# Side-chain changes in an antibody Fv designed against a Streptomyces DUF317 protein

The target was a DUF317 domain-containing protein from Streptomyces, possibly a single domain of it. The site comprised a set of β-strands, their adjoining loops and the edge of a helix.

Target sequence: MTLTATTPLNAPAALPFPALGEGEWLLDCQCAGPVTDLLKNQGWDVVSDADCNVHCSSPDQRVYVGFLPESPAAGRGELWHIHVKRTNGTTAWHQSFGPDTAAQAVAGFLAALISSPSRYCTCI

Starting Fv: VH: QVQLVQSGAEVKKPGASVKVSCKASGYIFTVDWGHWVRQAPGQGLEWMGRIFLVLGYTKYAPRLQDRVTMTRDTSTSTVYMELSSLRSEDTAVYYCARLLLSSRGDTMVWGQGTTVTVSS VL: DVVMTQSPLSLPVTLGQPASISCKSSQSVVDRLGVNYLNWFQQRPGQSPRRLIYKASNRASGVPDRFSGSGSGTDFTLKISRVEAEDVGVYYCMQDVKVPYTFGQGTRLEIK

Co-folded model of the target and the binder:
Amino acid sequence: MTLTATTPLNAPAALPFPALGEGEWLLDCQCAGPVTDLLKNQGWDVVSDADCNVHCSSPDQRVYVGFLPESPAAGRGELWHIHVKRTNGTTAWHQSFGPDTAAQAVAGFLAALISSPSRYCTCI
Amino acid sequence: QVQLVQSGAEVKKPGASVKVSCKASGYIFTVDWGHWVRQAPGQGLEWMGRIFLVLGYTKYAPRLQDRVTMTRDTSTSTVYMELSSLRSEDTAVYYCARLLLSSRGDTMVWGQGTTVTVSS
Amino acid sequence: DVVMTQSPLSLPVTLGQPASISCKSSQSVVDRLGVNYLNWFQQRPGQSPRRLIYKASNRASGVPDRFSGSGSGTDFTLKISRVEAEDVGVYYCMQDVKVPYTFGQGTRLEIK
């Protein structure tokens, strides 16, 4: 941990380098909480099943996010699943993340997706 | 209201295969599991397997896993069950059921059943 | 396999009287979070099954409140507070925590 105990609370400012500890860059986070908390706050439906999987559905039912630790694919890099459907029900695109990806990073990916107002890529 | 419609009755000879469909209409949830359950004449219920519609992941009853295949078509909200190498003891009514998960509670809907008769 | 054992297998009941069906599992049907994955189904004559109770005690949507489920671990009970004519049929318990998912043998409820 990089902040000293003597630093005043709410000091403006500077992120401490090199005071970062071994858990920096989210290396130790292995839980679904950062994603599920984000999605609940955005009105998504969040449920668990008997296999300790967590299933999240966007309010329009077009986007699925799954945390599937008990699935056969979890160890093969498919712990998190993001599936986006077209209006006709087919998959528009999908993304998965493995167990080495911190949940906060997956939440950041989803937050960026949710907060993007444009459907057009402006760099074309 | 979700409704399930299954394909029609089938008469098969031993050694053949049968494929039963189960189409959902009405409101469709993203978190949607297709289950197949069969009931031999005068007998109880036997779970055969399940498929998760979003990802297509399956789990089968071990004693059937060599003969059963479950698939789905997400664009039509349809699940399929195929049972191969049919035997007379496979004569049964085959039910599909859909488990729809929501934070407001689980919804389970059953199809009308499909009679499969296996006779020589 | 988890064996589900129901008793009684035949249950004649007078209209308006209570009914109780027991279901015992050969292994615990509780997950590590304490959730009991025990379901109750009703199959009326000539009809598809209908889920009455899930997770041991939750009444499914549209199920009358005269139906209740209780129990935990390996011992579960379905109760009907006052039996009506439409309750005739076969009742099954089922566990959905360990593959293969398994049903009890069924309890036939009949009006005397």

Numbering is sequential along each chain and follows no antibody scheme. All structures and binding outcomes were computed rather than measured, and may be in error.

## Trial 1: heavy-chain T30I

Heavy-chain Thr30 in CDR-H1, which hydrogen-bonded to target Gln61 and lay against Tyr64, became isoleucine. Predicted affinity increased, and the variant became the current lead. Ile30 kept the backbone hydrogen bond and contacted target Ser57, Gln61, Tyr64 and Lys85. This broader footprint probably outweighed the loss of the hydroxyl group.

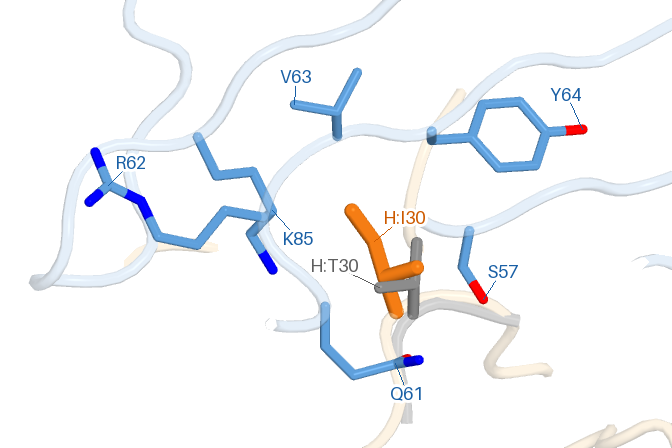
Heavy-chain T30I, with the old side chain in gray, the new one in orange, and target residues including Ser57, Gln61, Tyr64 and Lys85 in blue. In every panel, a dashed line is a polar contact in that particular model; some don't hold up in repeat predictions, and the text doesn't count them.

## Trial 2: heavy-chain Y57V

Valine replaced heavy-chain Tyr57 in CDR-H2, which rested on target Ser71 and Pro72. Predicted binding was unchanged, and the current lead stood. Val57 made no persistent contact, while light-chain Arg32 gained a salt bridge to target Glu70. The ring appeared dispensable.

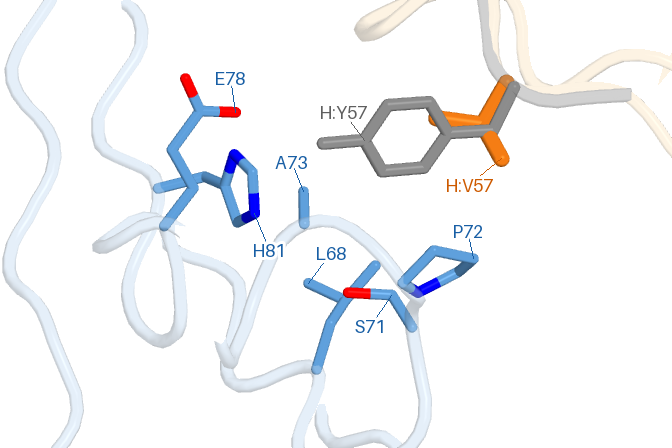
Heavy-chain Y57V near target Leu68, Ser71, Pro72 and His81.

## Trial 3: heavy-chain Y27R

Heavy-chain Tyr27 in CDR-H1 only grazed target Gln61 and was changed to arginine. The variant ranked level with the current lead and was set aside. Arg27 found no lasting partner, consistent with a peripheral position.

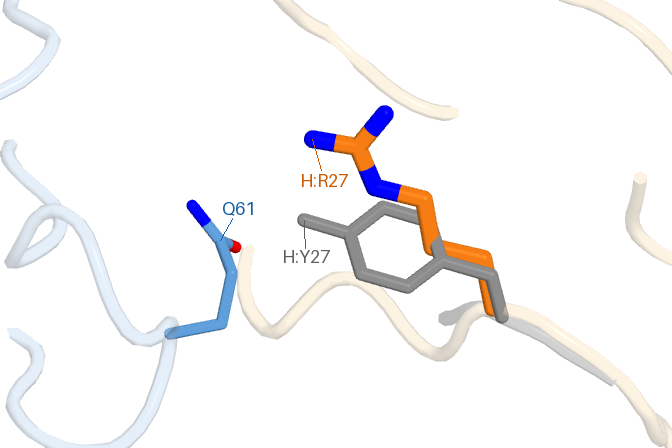
Heavy-chain Y27R with target Gln61.

## Trial 4: heavy-chain W33T and L55Q

Heavy-chain Trp33 (CDR-H1), which lay against target His55, became threonine, and heavy-chain Leu55 (CDR-H2), which contacted target His81 and His83, became glutamine. Predicted binding was reduced, and neither change was kept.

Thr33 had no stable contact, whereas Gln55 hydrogen-bonded to target Tyr64 and touched Leu68 and His81. Among other shifts, heavy-chain Phe52 lost contact with target Tyr64. Diminished aromatic packing over the strands may explain the result, but the changes were not tested separately.

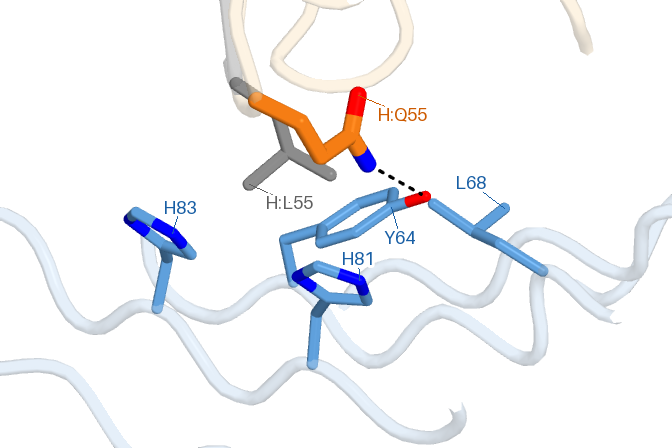
Heavy-chain L55Q among target Tyr64, Leu68, His81 and His83.

## Trial 5: heavy-chain F29R and Y57E

Arginine replaced heavy-chain Phe29 (CDR-H1), which contacted target Gln61, and glutamate replaced heavy-chain Tyr57, beside target Ser71 and Pro72. The pair ranked higher and was carried forward.

Arg29 stayed against target Gln61 and formed a salt bridge with Asp45, while Glu57 merely brushed target Ser71, Pro72 and Ala73. The new charge pair may have helped, but the gain could not be assigned to either change.

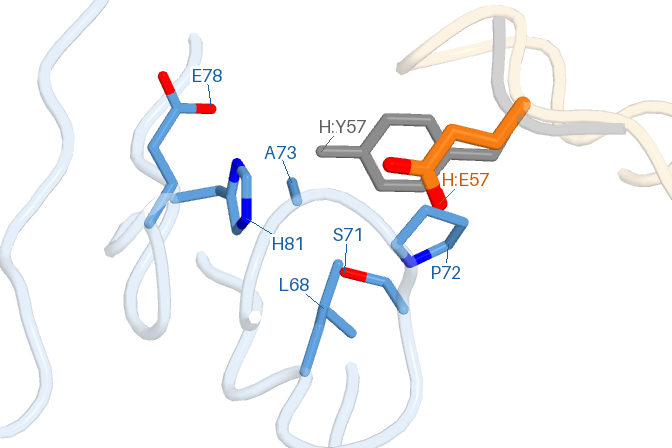
Heavy-chain Y57E near target Ser71, Pro72 and Ala73.

## Trial 6: light-chain Y37F

Light-chain Tyr37 in CDR-L1, which contacted target Ala50 and hydrogen-bonded to its backbone, became phenylalanine. Predicted affinity held steady, and tyrosine was retained. Phe37 preserved the packing without the hydrogen bond. A new bond from light-chain Arg32 to the backbone of target Asp51 may have compensated.

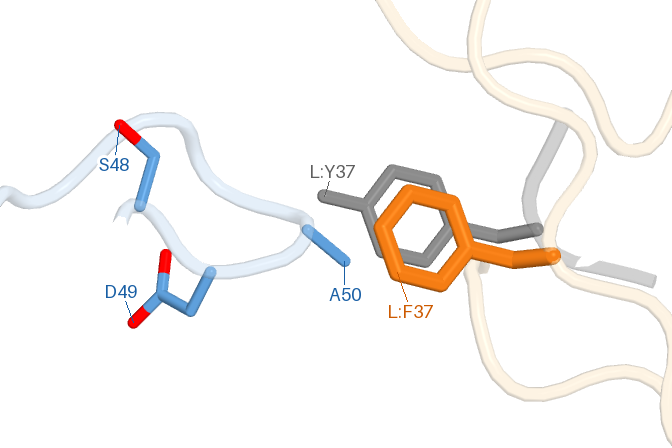
Light-chain Y37F beside target Ser48, Asp49 and Ala50.

## Trial 7: heavy-chain R29K

Heavy-chain Arg29, which paired with target Asp45 and touched Gln61, was changed to lysine. The ranking was essentially unaltered, so arginine stayed. Lys29 kept only the Gln61 contact, while light-chain Arg32 engaged target Asp51 and Glu70. The Asp45 salt bridge seemed either minor or replaceable.

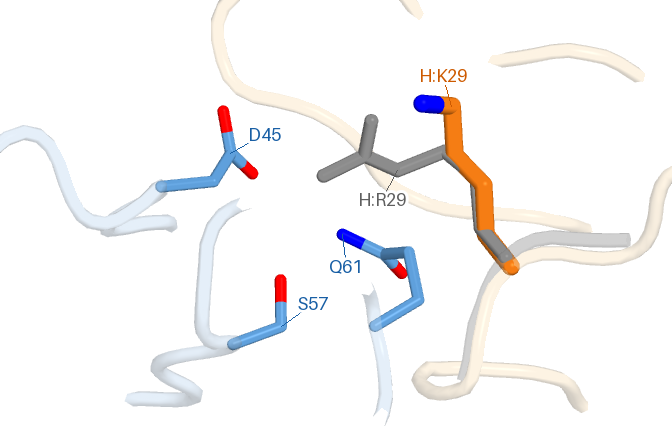
Heavy-chain R29K with target Asp45, Ser57 and Gln61.

## Trial 8: heavy-chain V54N

Asparagine replaced heavy-chain Val54 in CDR-H2, which sat against target Tyr64 and His83. Predicted affinity decreased, and the change was dropped. Asn54 still touched target Tyr64 and hydrogen-bonded to Lys85, but lost His83. That bond probably did not repay the cost of poorer packing and of removing water from an amide.

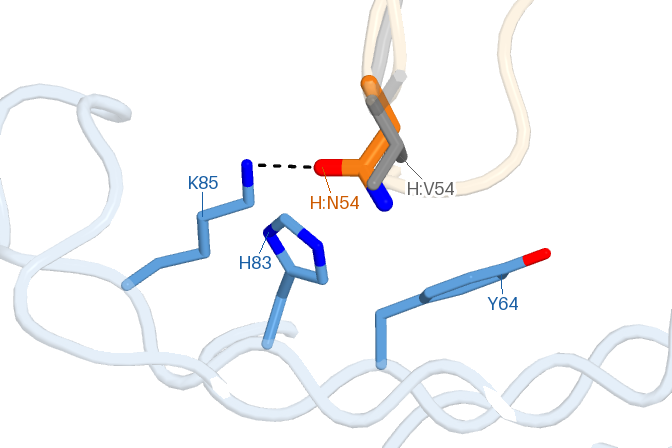
Heavy-chain V54N beside target Tyr64, His83 and Lys85.

## Trial 9: light-chain R32K

Light-chain Arg32 in CDR-L1, in contact with target Cys52, became lysine. This variant ranked alongside the current lead and was not adopted. Lys32 made the same contact, suggesting that either long side chain could cover the cysteine.

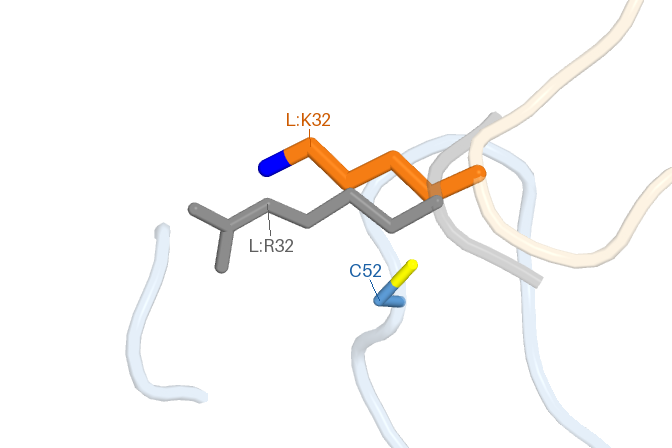
Light-chain R32K with target Cys52.

## Trial 10: heavy-chain I30N

Heavy-chain Ile30, which touched target Ser57, Gln61, Tyr64 and Lys85, was changed to asparagine. Predicted binding was unchanged, and isoleucine remained.

Asn30 hydrogen-bonded to target Ser57 and Lys85 and to the backbone of Gln61 and Val63. Heavy-chain Val31 and Ser102 lost contacts with target Tyr64 and Asp45, respectively. Reaching this cluster apparently mattered more than whether the side chain was polar.

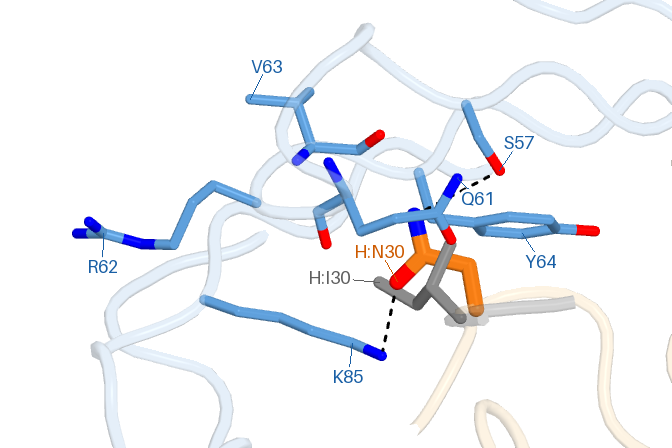
Heavy-chain I30N among target Ser57, Gln61, Val63, Tyr64 and Lys85.

## Trial 11: heavy-chain E57L

Leucine replaced heavy-chain Glu57, which skimmed target Ser71, Pro72 and Ala73. Predicted affinity was similar, and glutamate was kept. Leu57 made only glancing contact with target Leu68, again suggesting a marginal position. Elsewhere, new contacts with target Tyr64 and Gly89 may have balanced losses at Asp45.

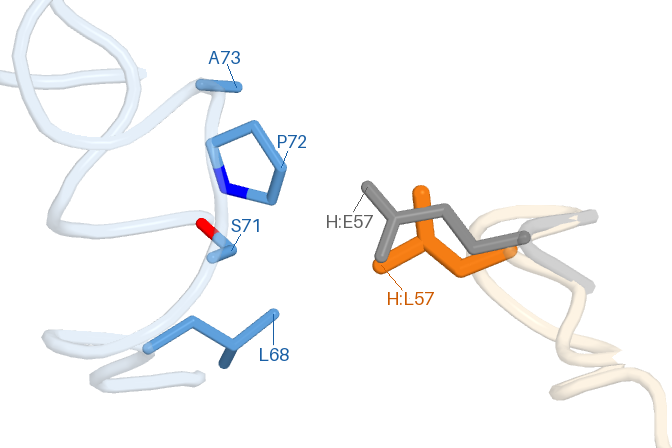
Heavy-chain E57L near target Leu68, Ser71, Pro72 and Ala73.

## Trial 12: heavy-chain V54W

Heavy-chain Val54, seated against target Tyr64 and His83, became tryptophan. The variant ranked far lower and was discarded.

Trp54 contacted target Arg62, Tyr64, His83 and Lys85 and hydrogen-bonded to His83. Although some other contacts also formed, heavy-chain Ile30, Val31 and Phe52 lost theirs with target Lys85, Tyr64 and His55, respectively. The bulky indole probably made room for itself at the expense of the surrounding fit.

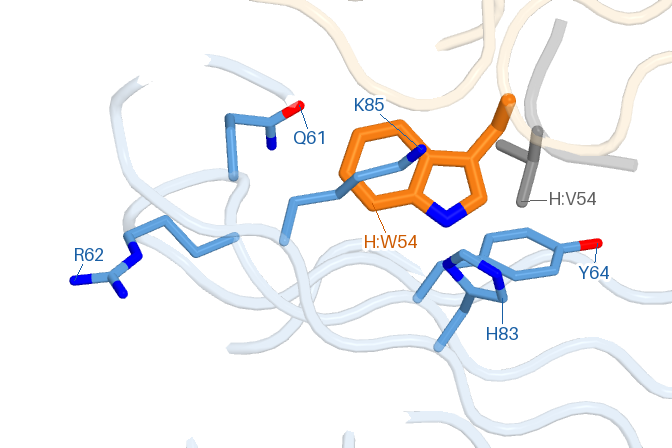
Heavy-chain V54W among target Arg62, Tyr64, His83 and Lys85.

## Trial 13: heavy-chain W33F and E57D

Heavy-chain Trp33, against target His55, became phenylalanine, and heavy-chain Glu57, loosely touching target Ser71 to Ala73, became aspartate. Predicted binding was unchanged, and neither was carried forward.

Phe33 lightly touched target Asp49 and His55, Asp57 remained peripheral, and heavy-chain Arg50 lost its salt bridge to target Asp51. The contacts did not explain why these losses were tolerated.

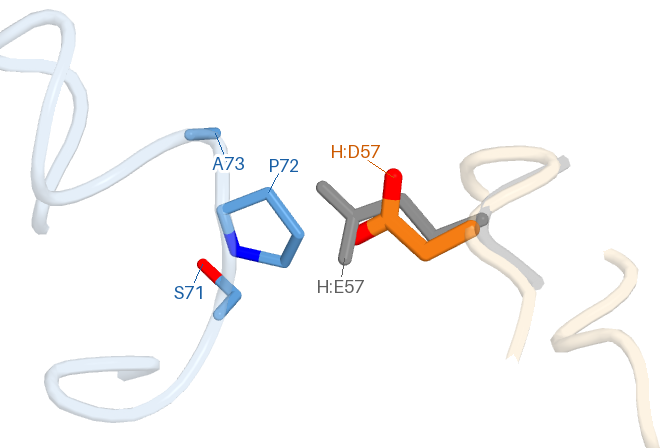
Heavy-chain E57D beside target Ser71, Pro72 and Ala73.

## Trial 14: heavy-chain R50K

Lysine replaced heavy-chain Arg50 in CDR-H2, a salt-bridge partner of target Asp51. The variant ranked about equally, leaving the current lead in place. Lys50 made no sustained contact, but light-chain Arg32 hydrogen-bonded to the Asp51 backbone. The bridge appeared nonessential.

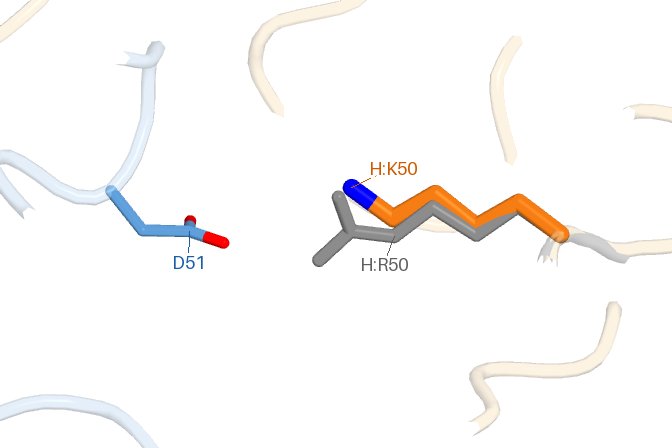
Heavy-chain R50K with target Asp51.

## Trial 15: heavy-chain L55D

Heavy-chain Leu55, which lay against target His81 and His83, became aspartate. Predicted affinity stayed about the same, and leucine was retained. Asp55 only grazed the histidines, while heavy-chain Thr74 gained a hydrogen bond to the backbone of target Gly89. Position 55 seemed more permissive than neighbouring position 54.

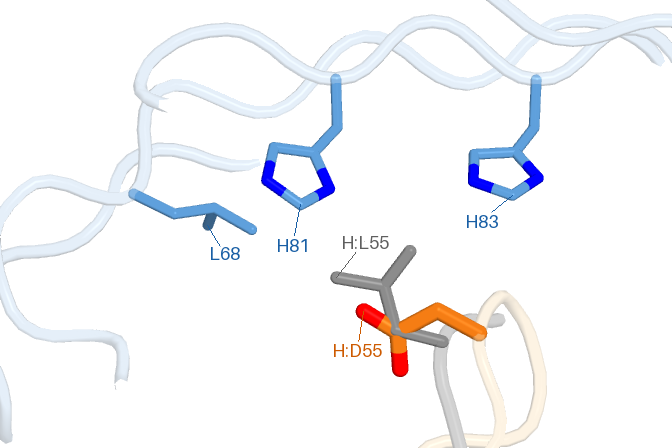
Heavy-chain L55D near target Leu68, His81 and His83.

## Trial 16: heavy-chain K59G

Heavy-chain Lys59 in CDR-H2, also paired with target Asp51, was changed to glycine. Predicted binding was unchanged, and the current lead stood. Both this salt bridge and that of heavy-chain Arg50 disappeared. Such pairs may have added little because water competes well for charged groups.

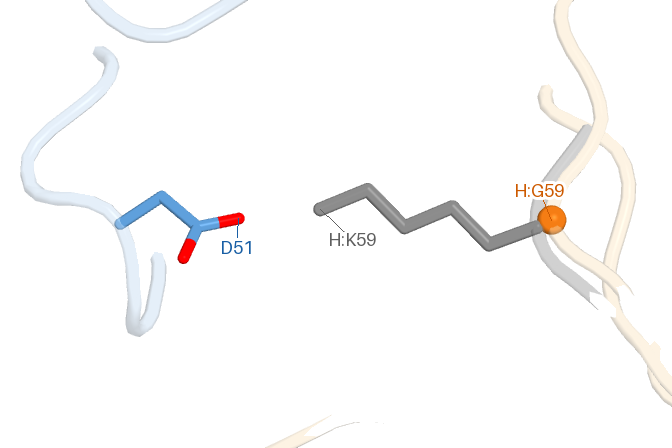
Heavy-chain K59G with target Asp51.

## Trial 17: light-chain D31N

Asparagine replaced light-chain Asp31 in CDR-L1, which made only faint contact with target Asp49 and Ala50. Predicted binding was improved, and the change was kept.

Asn31 hydrogen-bonded to the backbone of target Ala50. Light-chain Arg32 gained a bond to the backbone of target Asp51 and a salt bridge with Glu70, although both had appeared in trial 7 without net benefit. The likelier cause was therefore the amide, which can donate a hydrogen bond and avoids placing negative charge near target Asp49.

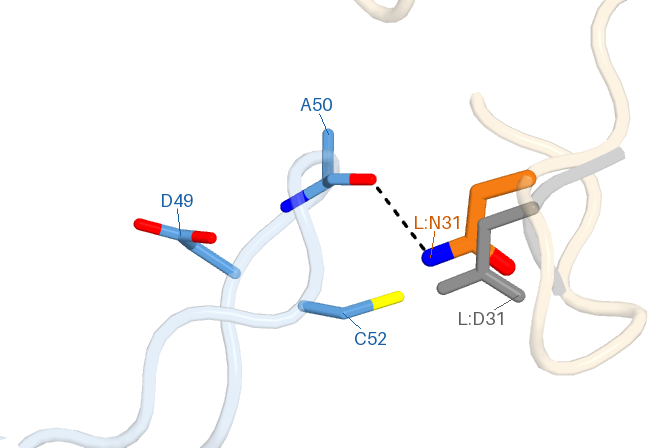
Light-chain D31N beside target Asp49, Ala50 and Cys52.

## Heavy-chain F29R, T30I and Y57E with light-chain D31N

The trial 17 variant, carrying these four changes, was the best overall. It ranked far higher than the starting design, and its interface was predicted with confidence.

Final Fv: VH: QVQLVQSGAEVKKPGASVKVSCKASGYIRIVDWGHWVRQAPGQGLEWMGRIFLVLGETKYAPRLQDRVTMTRDTSTSTVYMELSSLRSEDTAVYYCARLLLSSRGDTMVWGQGTTVTVSS VL: DVVMTQSPLSLPVTLGQPASISCKSSQSVVNRLGVNYLNWFQQRPGQSPRRLIYKASNRASGVPDRFSGSGSGTDFTLKISRVEAEDVGVYYCMQDVKVPYTFGQGTRLEIK

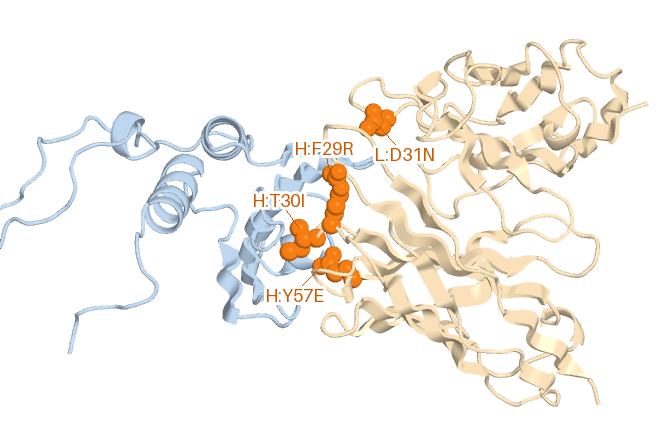
The final complex, with the target in pale blue, the binder in pale orange and the side chains that differ from the start as orange spheres.

## What the predictions favored

The modelled interface centred on heavy-chain Ile30, Val31, Trp33, Phe52 and Val54, which covered the target strands around His55, Tyr64 and His83. Heavy-chain Leu101 and Ser103 engaged target Val47 and Asp45 but were never varied.

In the heavy chain, the predictions favored a compact nonpolar residue at position 54 and, at position 30, one able to reach target Ser57 and Lys85, whether isoleucine or asparagine. An aromatic residue at 33 and a basic one at 29 were consistent with the better designs, although that evidence rested on paired changes. In the light chain, a neutral hydrogen-bond donor was preferred at 31, while arginine or lysine served at 32 and tyrosine or phenylalanine at 37.

Heavy-chain positions 27, 50, 55, 57 and 59 tolerated substitution, and no tested salt bridge appeared essential. The predictions argued against a bulky or polar residue at heavy-chain 54, the heavy-chain W33T and L55Q combination, and a negative charge at light-chain 31.